Mutations in a nanobody modelled against a pyridoxamine 5'-phosphate oxidase N-terminal domain-containing protein

The target was a pyridoxamine 5'-phosphate oxidase N-terminal domain-containing protein.

Target sequence: MSTNMTDDQRARLVQFLEPSRIVMVATIGRDGMPQMTPNWYFFDGDRVAISTTKDRVKYRNLSRDPRMTVCIASEPMAGDYVSISGSVFISDDDSIWPTTRSIIGRYTPLENADGMIERMKDEGRVILWLTPEKVTFRN

Starting nanobody, numbered sequentially rather than by an antibody scheme: QLQLVESGGGLVQAGGSLRLSCTASGSVLAMGWFRQGPGKEREFVAVIFWRGGSTYYVDSVKGRFTISRDNAKNTLYLQMNSLKSEDTAVYYCAAQRGESGMLKTYWGKGTRVTVSS

Backbone model:
Amino acid sequence: MSTNMTDDQRARLVQFLEPSRIVMVATIGRDGMPQMTPNWYFFDGDRVAISTTKDRVKYRNLSRDPRMTVCIASEPMAGDYVSISGSVFISDDDSIWPTTRSIIGRYTPLENADGMIERMKDEGRVILWLTPEKVTFRN
Amino acid sequence: QLQLVESGGGLVQAGGSLRLSCTASGSVLAMGWFRQGPGKEREFVAVIFWRGGSTYYVDSVKGRFTISRDNAKNTLYLQMNSLKSEDTAVYYCAAQRGESGMLKTYWGKGTRVTVSS
Repeated sequence: MSTNMTDDQRARLVQFLEPSRIVMVATIGRDGMPQMTPNWYFFDGDRVAISTTKDRVKYRNLSRDPRMTVCIASEPMAGDYVSISGSVFISDDDSIWPTTRSIIGRYTPLENADGMIERMKDEGRVILWLTPEKVTFRN
Repeated sequence: QLQLVESGGGLVQAGGSLRLSCTASGSVLAMGWFRQGPGKEREFVAVIFWRGGSTYYVDSVKGRFTISRDNAKNTLYLQMNSLKSEDTAVYYCAAQRGESGMLKTYWGKGTRVTVSS
């Protein structure tokens, strides 16, 4: 264990996040206004992993303030959802590639993954590791 | 540019304790510890976020290791209790710092921890 999650919250989160849903990511802009964008994700049971590049606004925001909130909702009507707030540690070395493959494999056919990863190696790719500090489920 | 100076490694018997420290020469967003055991890949151990003080640990050290900081000394600590032989590794201090819209990770040179039976 390494977060503020209870065992019950962890089990609910594992189950809810297992489908390849879209995560809405909020970071803190220079003026305090949240900046929100969609992403793919992988949940390893403890942290949420999100792939992005160093030229994105969310990356620049996190280089100043590591706080991030994500919201993940069921489709199509958001009949269920979860909000996770926490702090982000960013990985940018070769350790990111197994994680990047885990993310991609949830959303694309595996035969396409190697080609996608090769293209990503020139893009300044990073992994955002969100440590959950507060988990809020739909009531 | 950012300098990280580690200390505190050594030889200790199983069940014993050690305290590692790492002093940073400038401001950071987060600091943490990684370790590399014999014949193994370097692995994450723990992180503390500088502003809020929130922490995260790998499961294998939870309850035995405590990461903390001293803001006045700009120093990171790892209190390692109930040490086991599998904790034997070179421990690396790491820091993340924002520089002109880029995040940079800095690494210390490492400090060796040996846990004997």

Every structure and every effect on binding came from a prediction model, and none was measured.

The first trial put leucine in place of Val47 and tyrosine in place of Leu103 in the binder, and predicted binding went up. Both kept the old contacts: residue 47 rested on target Phe89, while residue 103 lay against target Tyr59, Ser63 and Ile90, with a backbone hydrogen bond to Tyr59. Elsewhere, binder Phe34 left target Phe89 and binder Tyr56 left target Thr131. The larger side chains may have filled the interface better, but neither could be credited alone. This variant became the reference, the best design so far and the basis for further mutations.

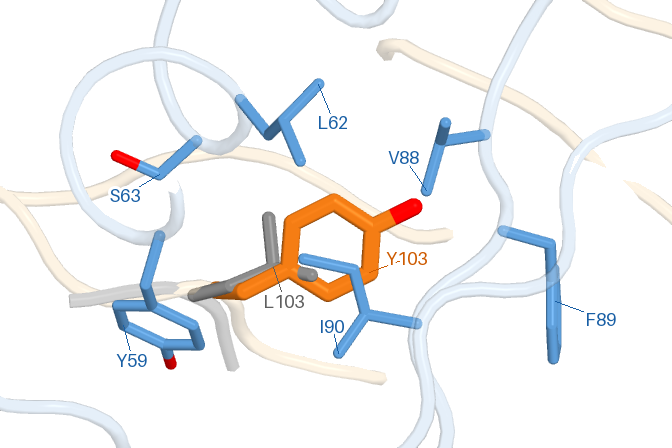
Tyrosine (orange) in place of binder Leu103 (gray), with target residues including Tyr59, Ser63 and Ile90 in blue. Only one of the repeated predictions is pictured each time, with dashes for its possible hydrogen bonds; some don't hold up in repeat predictions, and the text doesn't count them.

In the second trial, the model indicated that leucine in place of Phe49 with glutamate in place of Tyr103 likely diminished binding greatly. Binder Phe49 had covered the target strand at Ser87, Val88 and Phe89, and Tyr103 had met target Tyr59, Ser63 and Ile90. The variant could not be placed reliably, so its contacts were unknown. Losing a ring or bringing a charge to a largely nonpolar patch could each have been costly.

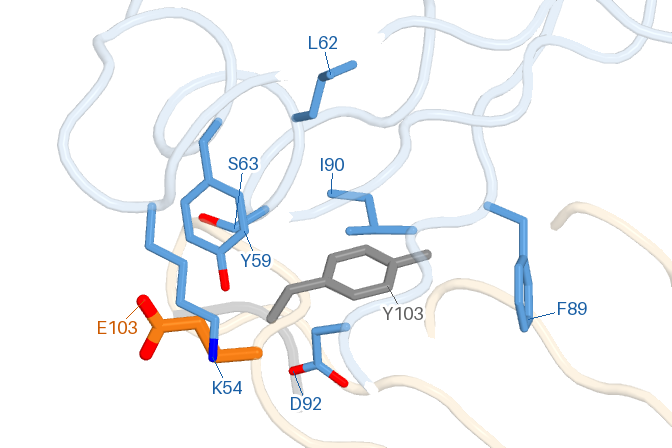
Glutamate in place of Tyr103, laid onto the reference pose beside target Tyr59, Ser63, Ile90 and Asp92.

Leucine in place of Arg51, the third trial, sharply lowered predicted affinity. The binder's arginine had sat near target Arg67, so removing one of two neighboring positive charges might have seemed helpful. Yet the model found no dependable binding position for the variant, a result which that contact did not explain.

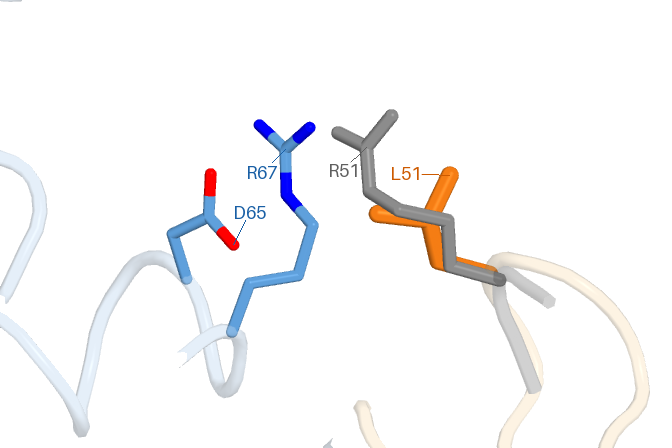
Leucine in place of Arg51, near target Asp65 and Arg67.

With valine in place of Phe49 in the fourth trial, modelled binding went far down. The ring had lain across target Ser87, Val88 and Phe89, and without it the arrangement of the complex became uncertain. Valine is also hydrophobic, so this single mutation suggested that the strand called for the reach or flat face of phenylalanine.

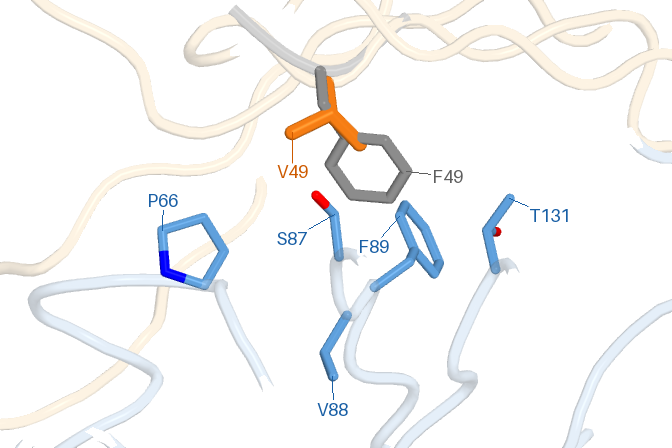
Valine in place of Phe49, laid onto the reference pose beside target Ser87, Val88 and Phe89.

The fifth trial combined valine in place of Phe49 with tryptophan in place of Arg51, which by the model's account likely weakened binding severely. Again no trustworthy complex emerged. A large ring at binder position 51, previously near target Arg67, evidently did not make up for the ring taken off the strand.

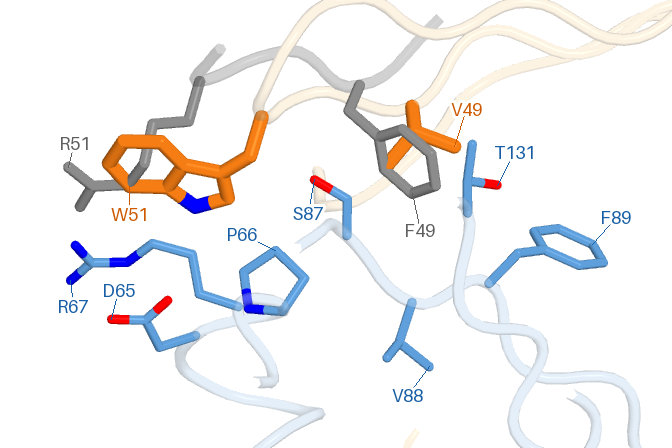
Valine in place of Phe49 and tryptophan in place of Arg51, with target Asp65, Arg67, Ser87 and Phe89.

Serine in place of Gly52 and histidine in place of Tyr56, the sixth trial, raised predicted affinity greatly. Gly52 had made no consistent contact, whereas Ser52 hydrogen-bonded to target Glu133. His56 kept the tyrosine's packing against target Asp46 and Arg47 and added hydrogen bonds to Arg47 and the backbone of target Ser2. Binder Phe49 also reached target Thr131. Better polar pairing with these charged residues plausibly helped, although each mutation's share was unknown. Both were carried forward in the new reference.

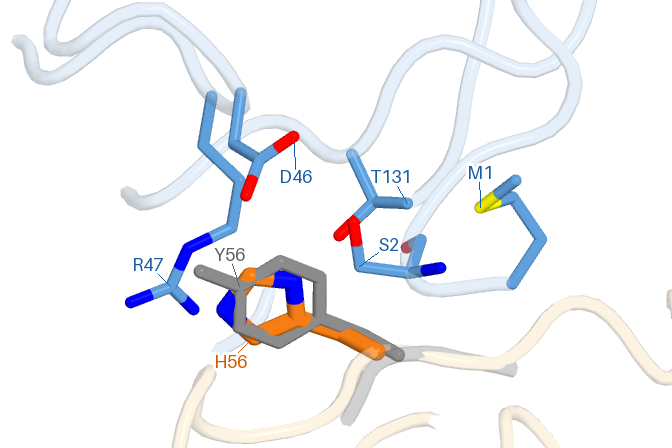
Histidine in place of Tyr56, with target Ser2, Asp46 and Arg47.

When the seventh trial put asparagine in place of Ser52, predicted binding stayed about level. Asparagine, another compact hydrogen-bond donor, preserved the bond to target Glu133. Binder Arg51 gained packing against target Arg67, while Phe49 slipped off target Thr131. The reference kept its serine.

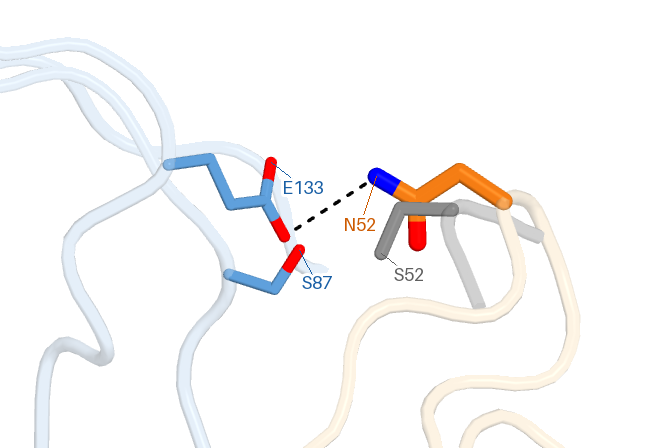
Asparagine in place of Ser52, with target Ser87 and Glu133.

According to the model, tyrosine in place of Ser52 in the eighth trial likely diminished binding by a wide margin. The tyrosine gave up the bond to target Glu133 and instead lay against target Arg67 and hydrogen-bonded to it. Binder Leu29 lost contact with target Pro66, as did Phe49 with target Thr131. The bulky ring may have disturbed the surrounding fit by more than its new contacts repaid.

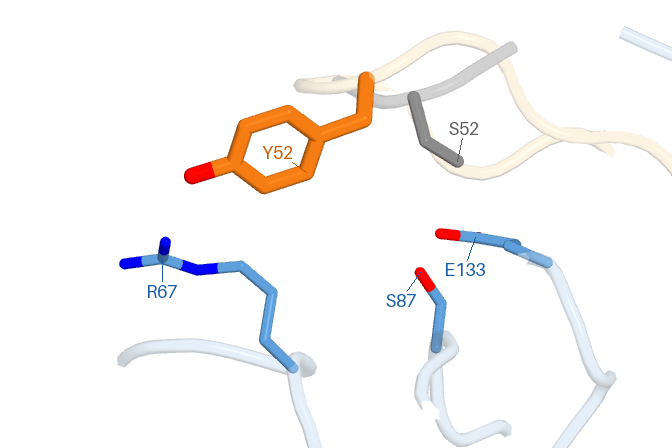
Tyrosine in place of Ser52, with target Arg67, Ser87 and Glu133.

The effect of histidine in place of Ser52 with phenylalanine in place of Thr55, the ninth trial, was much lower computed affinity. Like tyrosine, histidine traded target Glu133 for packing against Arg67, and binder Phe49 again lost target Thr131. Thr55 had hydrogen-bonded to the backbone of target Met1, whereas phenylalanine only grazed Met1, Ser2, Asn4 and Thr131. This fitted the idea that rings suited position 52 poorly, though either mutation could have caused the drop.

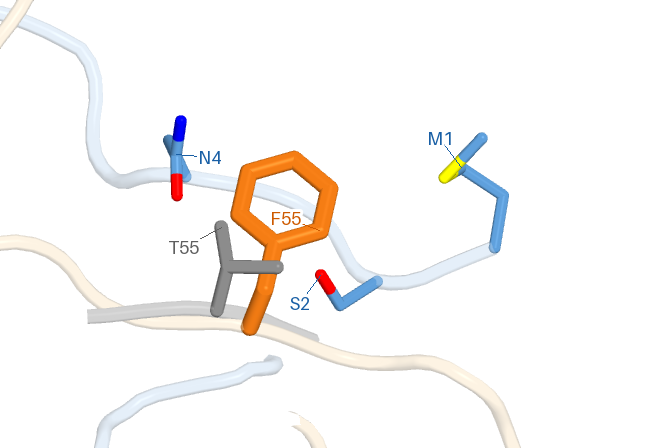
Phenylalanine in place of Thr55, with target Met1, Ser2 and Asn4.

With valine in place of Leu47 and serine in place of Gly101 in the tenth trial, predicted binding went down. Valine still touched target Phe89, as leucine had. Gly101 had only brushed target Tyr59, Arg60 and Ser63, while serine settled against Arg60. The contacts offered no clear explanation, although the shorter valine may have covered Phe89 less well.

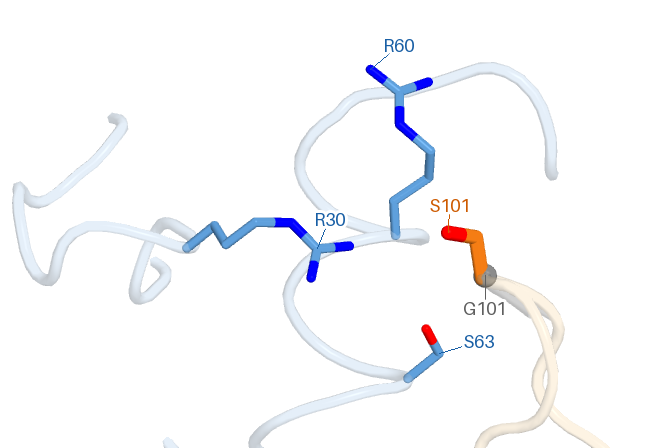
Serine in place of Gly101, with target Arg30, Arg60 and Ser63.

In the eleventh trial, the model suggested that valine in place of Tyr103 likely enhanced binding greatly. Valine retained the backbone hydrogen bond to target Tyr59 and the packing against Tyr59, Ser63 and Ile90, but lacked a bond that tyrosine had by then made to the backbone of target Val88. Binder Gln96 gained packing against target Ile90, and binder Met102 against target Lys54. A compact nonpolar side chain perhaps let the whole loop sit more snugly, outweighing the lost bond. This variant became the reference.

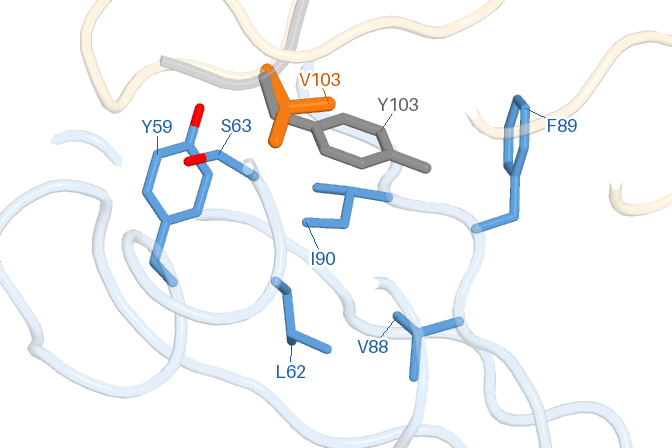
Valine in place of Tyr103, with target Tyr59, Ser63, Val88 and Ile90.

Asparagine in place of Phe49 and tyrosine in place of His56, the twelfth trial, lowered predicted affinity steeply. Phe49 had spanned target Ser87, Val88, Phe89 and Thr131, but asparagine reached only Ser87. Tyr56 stayed against target Asp46 and Arg47 without histidine's hydrogen bond to Arg47. Both losses may have mattered, and a new bond from binder Ser52 to target Ser87 did not offset them.

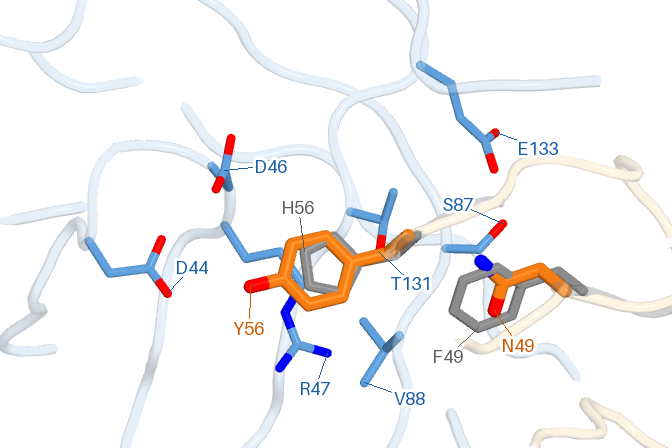
Tyrosine in place of His56 and asparagine in place of Phe49, with target Asp46, Arg47, Ser87 and Thr131.

When the thirteenth trial paired asparagine in place of Phe49 with isoleucine in place of Met102, modelled binding fell. Asn49 again met only target Ser87, and isoleucine kept methionine's contact with target Tyr59 but not Lys54. Binder Ala30 now touched target Phe89, and Ser52 bonded to target Ser87. The fall was milder than in the twelfth trial, possibly because His56 remained, but the effect of isoleucine itself was not isolated.

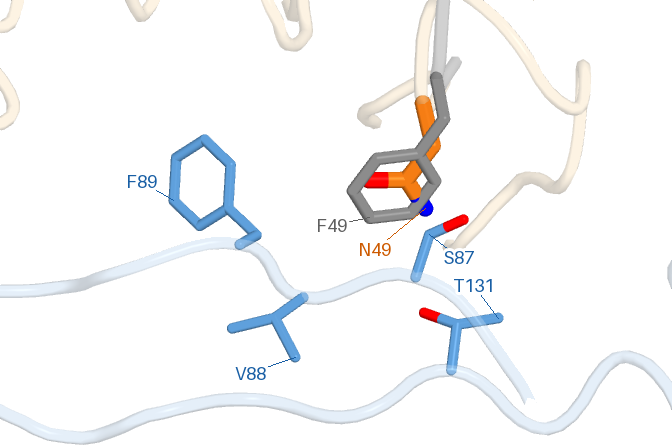
Asparagine in place of Phe49, with target Ser87, Val88, Phe89 and Thr131.

By the model's estimate, serine in place of Phe49 in the fourteenth trial likely reduced binding drastically. The broad contact with the target's strands shrank to a glancing touch on Ser87 and Glu133, although binder Ser52 again bonded to Ser87. With no second mutation involved, the loss of the ring's packing surface was the probable cause.

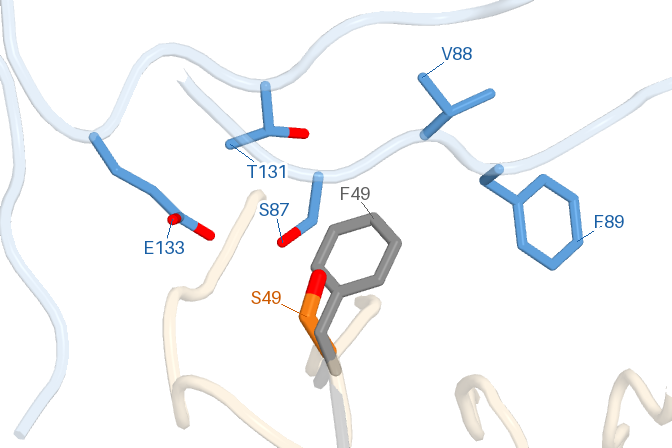
Serine in place of Phe49, with target Ser87, Phe89, Thr131 and Glu133.

Serine in place of Phe49 with leucine in place of Gly98, the fifteenth trial, left predicted affinity far lower. Gly98 had scarcely reached target Ser63, and the variant's placement was too uncertain to show what leucine touched. The added nonpolar bulk did not rescue a binder missing its ring over target Ser87 to Phe89.

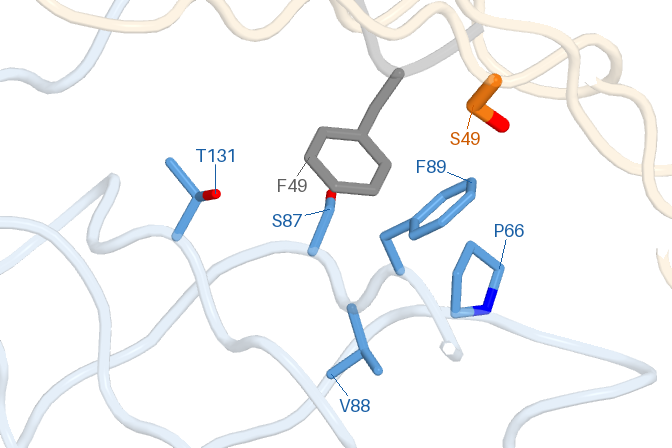
Serine in place of Phe49, with target Pro66, Ser87, Val88 and Phe89.

With glutamate in place of Ser52 and threonine in place of Ser54 in the sixteenth trial, expected binding stayed roughly where it was. Glu52 lost serine's hydrogen bond and lay against target Glu133 despite their like charges. Thr54 kept Ser54's bond and packing with Glu133 and also reached target Thr131, which binder Phe49 left. Either threonine compensated for the glutamate or the bond from position 52 mattered little. The reference was unchanged.

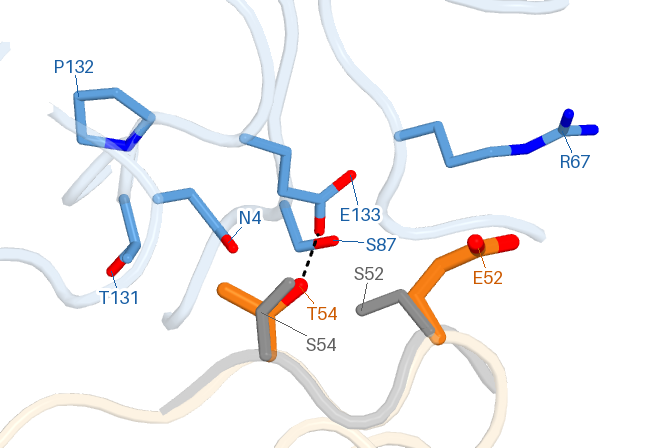
Threonine in place of Ser54 and glutamate in place of Ser52, with target Arg67, Thr131 and Glu133.

The best design overall came from the eleventh trial and carried Leu47, Ser52, His56 and Val103. It was predicted to bind far better than the start, with a confidently modelled interface.

Final sequence: QLQLVESGGGLVQAGGSLRLSCTASGSVLAMGWFRQGPGKEREFVALIFWRSGSTHYVDSVKGRFTISRDNAKNTLYLQMNSLKSEDTAVYYCAAQRGESGMVKTYWGKGTRVTVSS

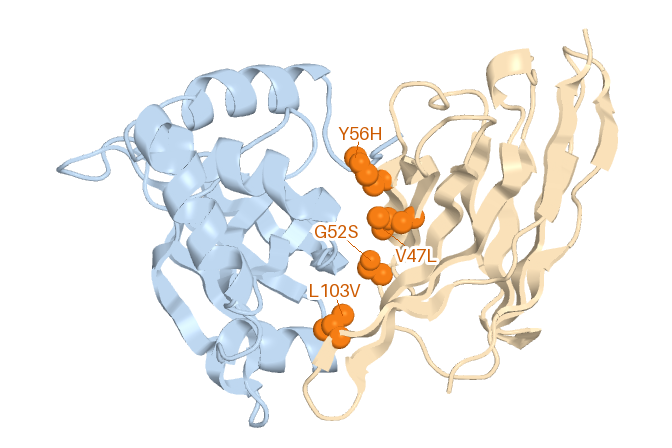
The whole final complex, with the target pale blue, the binder pale orange and side chains that differ from the start as orange spheres.

The predictions favored nonpolar cover for the target strand from Ser87 to Ile90. Binder Phe49 lay at its center, Leu47 rested on target Phe89, and Gln96 added packing and a hydrogen bond to the backbone of target Ile90. Beside the target helix bearing Tyr59 and Ser63, compact valine was preferred to tyrosine at binder position 103, while Met102 spanned target Lys54 and Tyr59.

Around this patch, the predictions favored polar partners for the target's charges: binder His56 against Asp46 and Arg47, and serine or asparagine at binder position 52 with a small hydroxyl side chain at 54 facing Glu133. They also favored keeping binder Arg51, whose salt bridge with target Asp65 in the final model might explain its value. The changes to avoid were smaller side chains at 49, leucine at 51 and bulky rings at 52, with tryptophan at 51, phenylalanine at 55 and glutamate at 103 suspect but seen only alongside other mutations.